Mutating an antibody Fv against the acetolactate synthase small subunit

The target is the acetolactate synthase small subunit from Anaeromyxobacter: MVEKIEQLPSGNIHTLSLLVENKPAVLQRIAGLFARRGYNIESLAVGPTERPEYSRMTVVVRLTQRPVEQAIRQLQKLIPVIEVKELSPNDKIERELVLIKIKTPEKNHAELRAIADTYEAQIVDVSPDALMIEATGTAAKLDALEERLAVFGITELCRSGAIALERGFKTLAPPHLKEG

The starting Fv, with its heavy (HC) and light (LC) chains each numbered sequentially, is: VH: EVQLQESGPSLVKPSQTLSLTCSVTGDSITDHSWSWIRKFPGNKLEYMGYISLSGSTYYHPSLKSRISITRDTSKNQYYLQLNSVTTEDTATYYCARAPLEYWGQGTSVTVSS VL: DIVLTQSPATLSVTPGDSVSLSCRASQSVDDELHWYQQKSHESPRLLIKYAKKLLSGIPSRFSGSGSGTDFTLSINSVETEDFGMYFCQQDDLFPFTFGGGTKLEIK

Backbone model:
Amino acid sequence: MVEKIEQLPSGNIHTLSLLVENKPAVLQRIAGLFARRGYNIESLAVGPTERPEYSRMTVVVRLTQRPVEQAIRQLQKLIPVIEVKELSPNDKIERELVLIKIKTPEKNHAELRAIADTYEAQIVDVSPDALMIEATGTAAKLDALEERLAVFGITELCRSGAIALERGFKTLAPPHLKEG
Amino acid sequence: EVQLQESGPSLVKPSQTLSLTCSVTGDSITDHSWSWIRKFPGNKLEYMGYISLSGSTYYHPSLKSRISITRDTSKNQYYLQLNSVTTEDTATYYCARAPLEYWGQGTSVTVSS
Amino acid sequence: DIVLTQSPATLSVTPGDSVSLSCRASQSVDDELHWYQQKSHESPRLLIKYAKKLLSGIPSRFSGSGSGTDFTLSINSVETEDFGMYFCQQDDLFPFTFGGGTKLEIK
């Protein structure tokens, strides 16, 4: 049984979007900064962008004593970090992916399919004594799905961490492209 | 241009709640962090707290049981509520955009019976 | 809490003098130290952010230096509009704090 973490004061969580050089050492520098400053990483996702020379990182950080503006400024000082922006809850689309493995007898498969259908999740692997369920959505949706499935025995679970983009036309772009 | 203006009562009785409003023009309240600062008689400044872009709130520990900072994005305003005031809360109260580049004009509040 | 100690408490000078105002932090604040001016009946005005960065519109006679625990605001050739209170402020670690101020007054 996964123990739920109960510390969720909504006022301490910040979503940062970073545009970084697509190079291995970037993560090391960012992690080092977070460790030195005591920034608590709740999740981190890194992946390609529409431009192959850059990667996008989505970092969800919990801050209790340090201002998010400090975190942004400190990240901006790192040479491989091209741009940093905090995404406002009102101005972002944020999504995660989860894979959930459930060990359960075949007689439960119909009920698990019904639950998956309710959450718009998909069954992506089936065996006589196990199912794997894939879902995407907001953290709240995935948390609810996990809670509903817990009674059947979750044997293994993997969440990607959030990815996010700002709503609308605005983009996170390198400085030289902001002029052009 | 960014402008901030405090409004609220100039006199509050002890044990009552002090409520102040900061009205913001020239900027969207959801794009920045917003602070309340006060200056006591004798020129001592206190950073009371702020509300971040994400809606996170950070309060001075000495005020934590009594202070609330909230915002209303539809009115482009944010608010200070300070409960159970005493004469020691007599001060000039400022709203400001963090980092503190833009300040309101300040509003003088006296706590007196 | 990080305590910022400003000295001197009062500095009496004649216009044209050059002055330095000190701010010392009880622990390192790196470069997260800012300087404000407050004249009578006005709100504080940010002069220098991050120890050394002069804000647009602030006269070049103002400059900042220092890092860690020891910071200095310098005014080269004080002008009559410079008299007033000066505060340092840190935002490295919450609660954010101000120094006690230095009063710059005409001799």

All structures and outcomes here come from comparing computed models of the complex, and none is measured.

The first mutant carries HC A98Y, in CDR-H3, where the alanine has no consistent contact with the target. Predicted binding is stronger, and this becomes the working design. The tyrosine lies against target P67 and E69, so its ring probably fills space that a methyl group cannot reach.

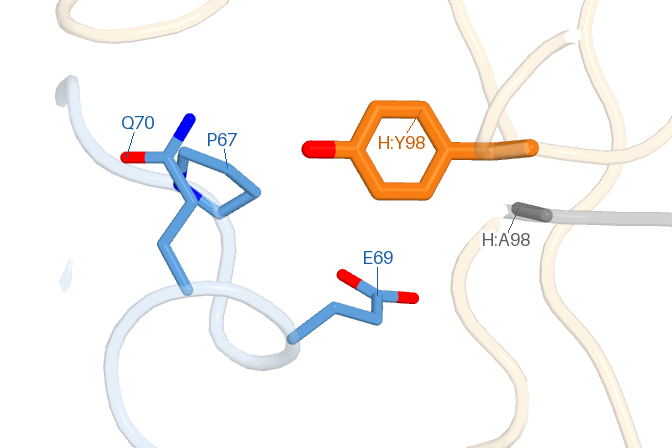
HC A98Y beside target P67, E69 and Q70, with the old side chain gray, the new one orange and target residues blue. Throughout, dashed lines are the polar contacts of just the one model drawn; the text follows the consensus of the predictions, so the two can differ.

HC S33V replaces a CDR-H1 serine that hydrogen-bonds to target E69. Predicted binding is much weaker, and the complex has no reliable modelled arrangement. Valine lacks a hydroxyl, so the likely cost is a carboxylate left without its partner.

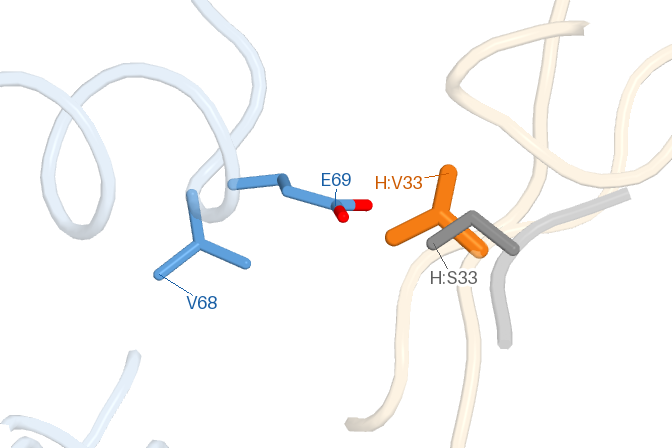
HC S33V with target V68 and E69.

HC Y98L exchanges the ring resting on target P67 and E69 for a branched aliphatic side chain. The result is far weaker predicted binding, so the tyrosine stays. The Fv cannot be placed with confidence, but the outcome suggests that hydrophobicity alone does not replace a long, flat ring.

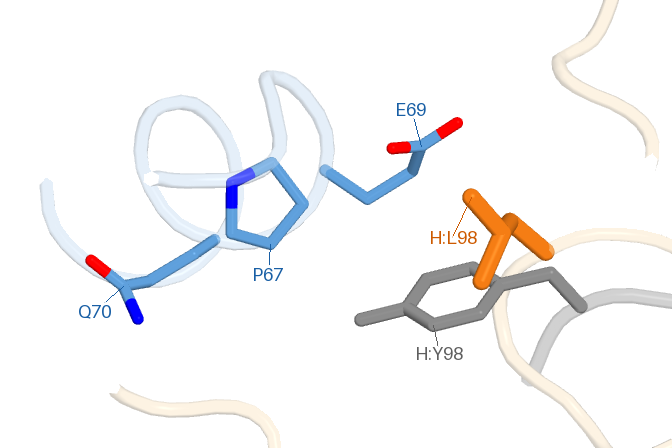
HC Y98L with target P67, E69 and Q70.

In CDR-H2, HC G55M adds a side chain where glycine makes no lasting target contact. Predicted binding is about the same, and the mutation is not kept. The methionine only grazes target N90, while HC Y58 loses its packing against target N12. The new side chain seems too peripheral to add much.

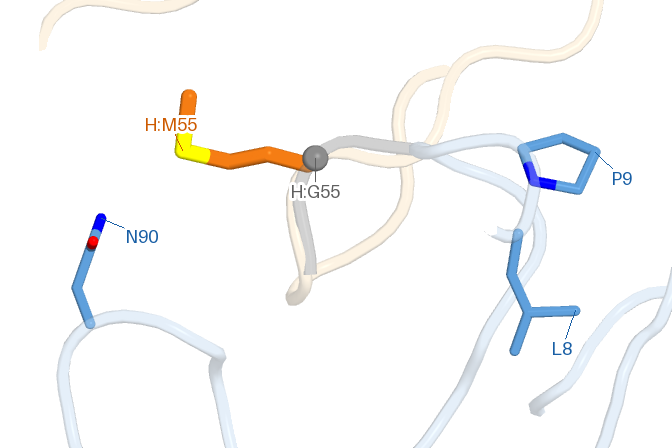
HC G55M with target L8, P9 and N90.

LC F96L shrinks a CDR-L3 residue that sits against target P67. This leaves predicted binding essentially unchanged, and the working design keeps phenylalanine. Leucine scarcely reaches the proline, and other contacts shift. HC Y50 gains a hydrogen bond to target E69, HC S56 meets target G11, and LC L93 meets target Q65. Meanwhile, HC Y58 loses its contacts with target N12 and H14, and LC F94 loses a backbone hydrogen bond to target Q65. These gains and losses may cancel.

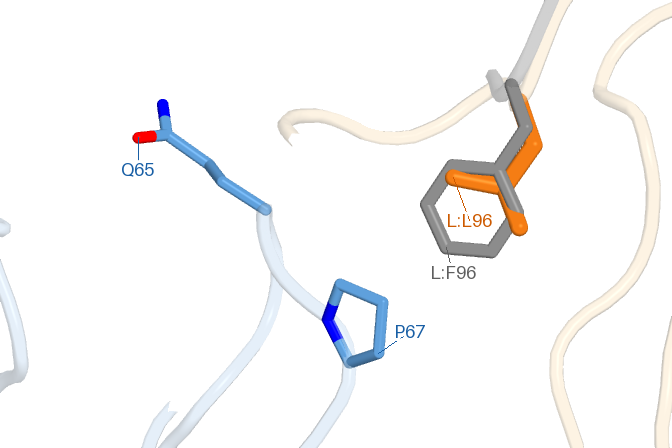
LC F96L with target Q65 and P67.

HC S33D puts aspartate in place of the serine bonded to target E69. Predicted binding becomes much weaker, with no trustworthy structure to inspect. Aspartate is polar, but it normally cannot donate a side-chain hydrogen bond, and its charge probably repels the glutamate.

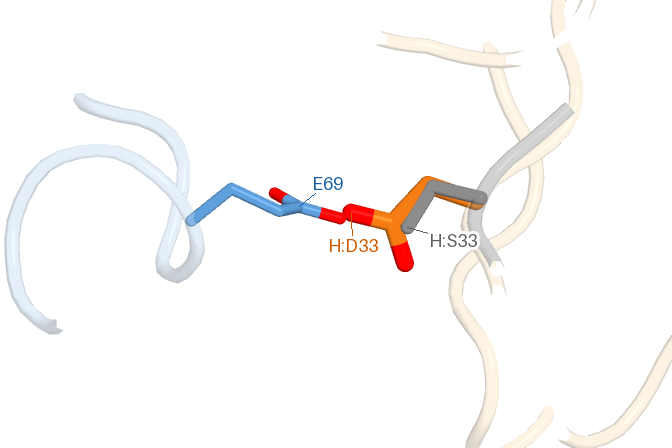
HC S33D laid onto the earlier design's pose, with target E69.

HC G55I tries a beta-branched residue at the CDR-H2 glycine, which has no regular partner on the target. There is little change in predicted binding, so glycine remains. Isoleucine does rest against target E6, but a hydrophobic contact with a charged residue may be worth little.

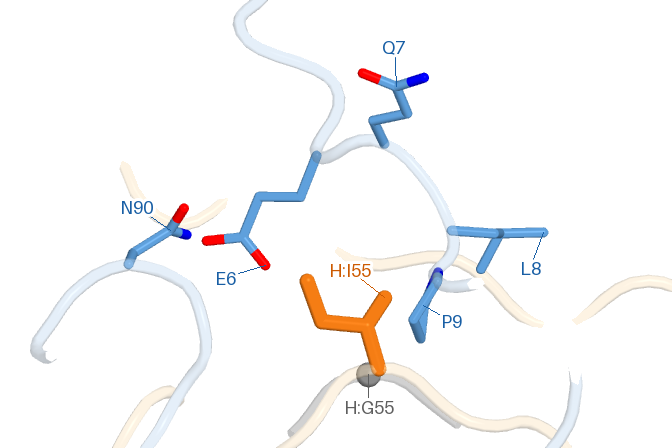
HC G55I with target E6, Q7, L8, P9 and N90.

LC L93D introduces an acid where a CDR-L3 leucine leans on target R66. Predicted binding is far weaker, and the modelled placement is too uncertain to give contacts. Although the charges are complementary, arginine also offers a long hydrocarbon stem, which leucine may cover better than aspartate can.

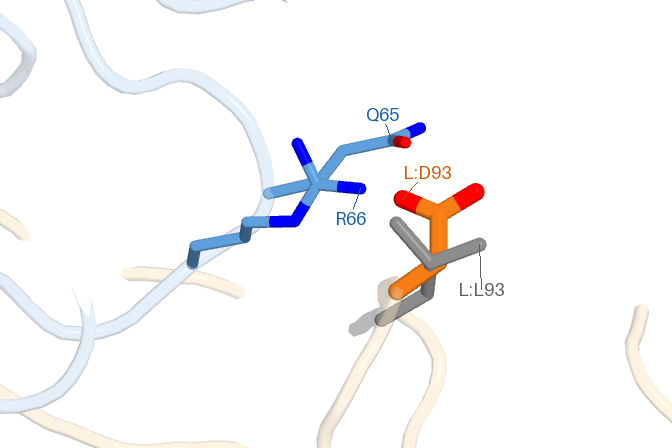
LC L93D with target Q65 and R66.

HC S56G removes a CDR-H2 hydroxyl that hydrogen-bonds to the backbone of target G11. Predicted binding is stronger, and the mutation joins HC A98Y in the working design. Glycine merely brushes target N12. HC Y58 loses its packing with target N12 and its hydrogen bond to target H14, and LC F94 loses a backbone hydrogen bond to target Q65. The contacts do not explain the gain, though glycine may let the loop adopt a more favorable shape.

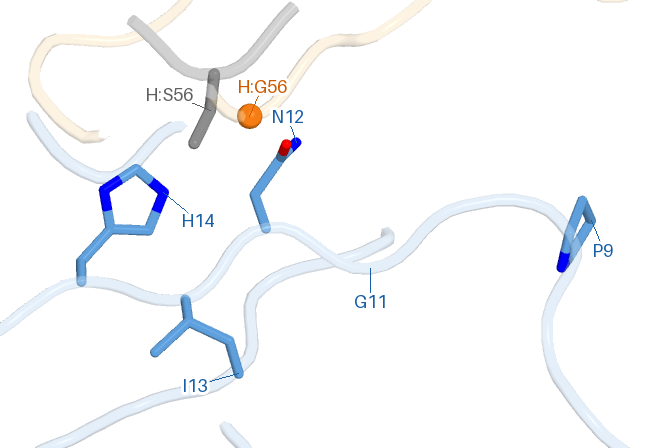
HC S56G with target P9, G11, N12, I13 and H14.

HC Y50E swaps a CDR-H2 tyrosine lying against target P67 for glutamate. Much weaker predicted binding follows, and no dependable pose emerges. The mutation plausibly both uncovers the proline and brings negative charge near target E69.

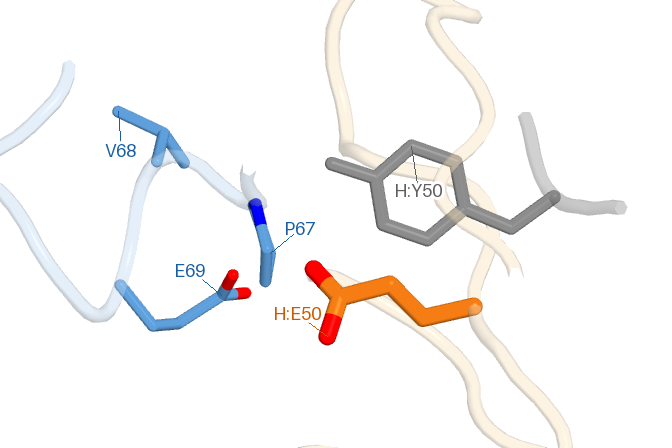
HC Y50E with target P67, V68 and E69.

HC S54N alters a CDR-H2 serine that hydrogen-bonds to the backbone of target I13 and touches target P89. With asparagine, predicted binding is stronger, and the working design takes it on. The new residue keeps both contacts, adds hydrogen bonds to target H14 and the backbone of target G11, and also nestles against that glycine. Elsewhere, LC F94 regains its backbone hydrogen bond to target Q65, while HC Y50 leaves target P67. The amide, with its longer reach and separate donor and acceptor groups, probably links more of this polar patch than a hydroxyl can.

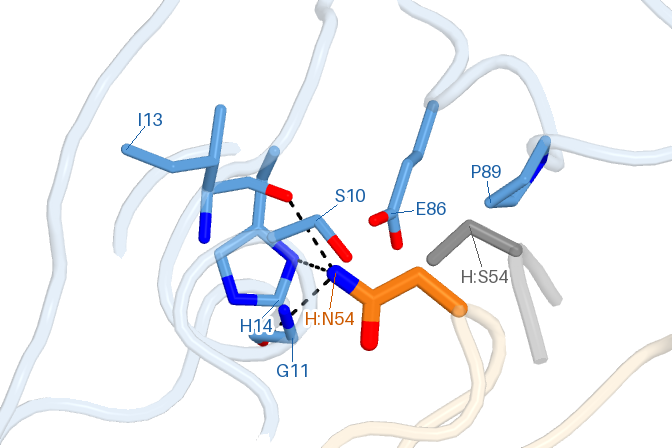
HC S54N with target S10, G11, I13, H14, E86 and P89.

HC Y98E places glutamate where tyrosine covers target P67 and E69. Predicted binding is far weaker, and the Fv finds no convincing position. As with leucine, losing the ring is a likely cause, here perhaps compounded by repulsion from target E69.

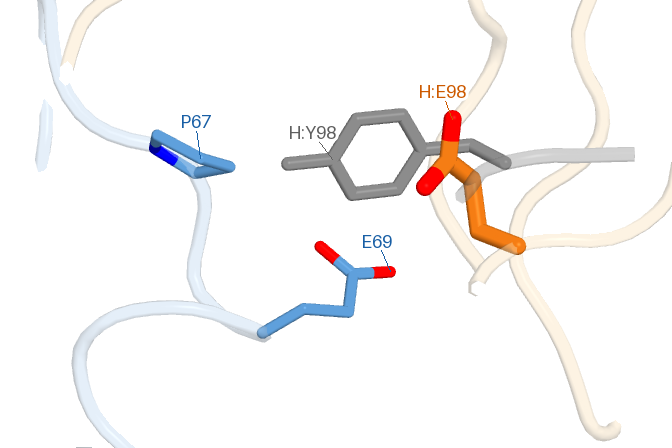
HC Y98E with target P67 and E69.

HC S33D is now made with HC G56 and N54 in place, again replacing the serine that bonds to target E69. Here too predicted binding is much weaker, and the geometry is uncertain. The altered CDR-H2 apparently does nothing to ease the pairing of two acids.

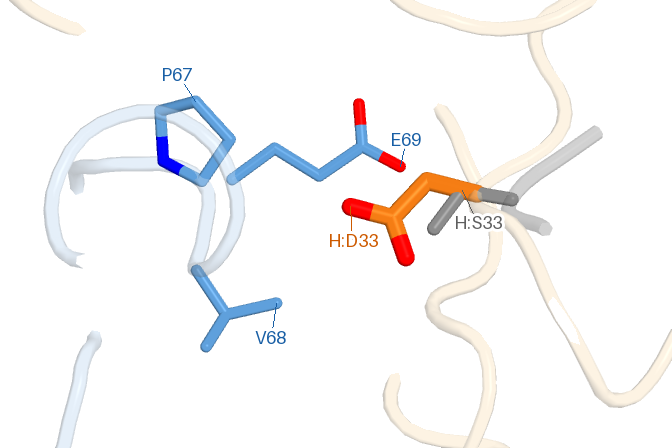
HC S33D with target P67, V68 and E69.

LC L93D is also applied to the updated working design, whose leucine still lies along target R66. Predicted binding comes out far weaker, so leucine is retained. This time contacts can be read: the aspartate forms a salt bridge with target R66, but neighboring LC D92 loses its own bridge to that arginine and a hydrogen bond to target Q70. LC F94 also loses a backbone hydrogen bond to target Q65. The new acid appears to compete for an arginine that already has a partner, at the expense of the surrounding network.

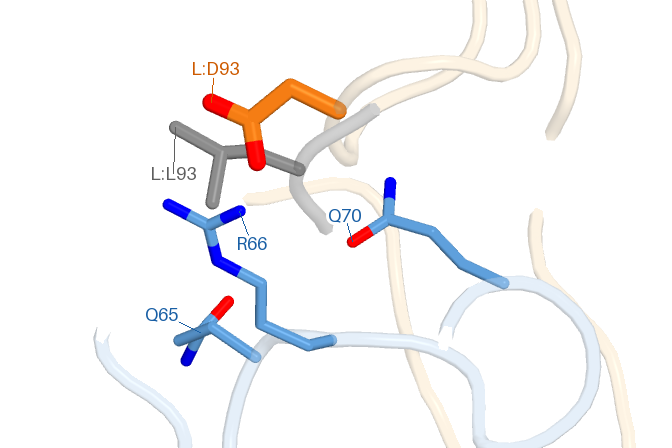
LC L93D with target Q65, R66 and Q70.

The best design combines HC A98Y, S56G and S54N, and its predicted binding is much stronger than that of the starting Fv. Its interface is modelled with moderate confidence, and its sequence is: VH: EVQLQESGPSLVKPSQTLSLTCSVTGDSITDHSWSWIRKFPGNKLEYMGYISLNGGTYYHPSLKSRISITRDTSKNQYYLQLNSVTTEDTATYYCARYPLEYWGQGTSVTVSS VL: DIVLTQSPATLSVTPGDSVSLSCRASQSVDDELHWYQQKSHESPRLLIKYAKKLLSGIPSRFSGSGSGTDFTLSINSVETEDFGMYFCQQDDLFPFTFGGGTKLEIK

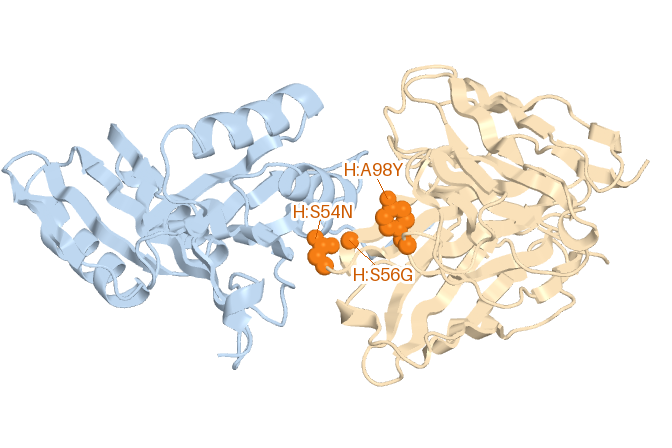
The final complex, with the target pale blue, the binder pale orange and side chains that differ from the start as orange spheres.

On the heavy chain, the predictions favor tyrosine at HC 98 over target P67 and E69, and a small hydrogen-bond donor, serine, at HC 33 facing target E69. In CDR-H2 they favor asparagine at HC 54 for target G11, I13 and H14, and glycine at HC 56. HC L53 and Y58, neither of which is varied, add packing against target E86 and S88 and against target T64, respectively. Methionine or isoleucine at HC 55 brings no predicted benefit.

On the light chain, the modelled interface pairs the acids LC D30, D31, E32 and D92 with the basic patch of target R37, R66, R73 and K77, although no mutant tests them. The backbone of LC F94 holds target Q65, leucine is preferred to aspartate at LC 93, and LC 96 accepts phenylalanine or leucine. The predictions argue against valine at HC 33, leucine at HC 98, and new acids at HC 33, 50 or 98 around target P67 and E69. Even beside a target arginine, they disfavor an acid that gives up packing and displaces an existing salt bridge.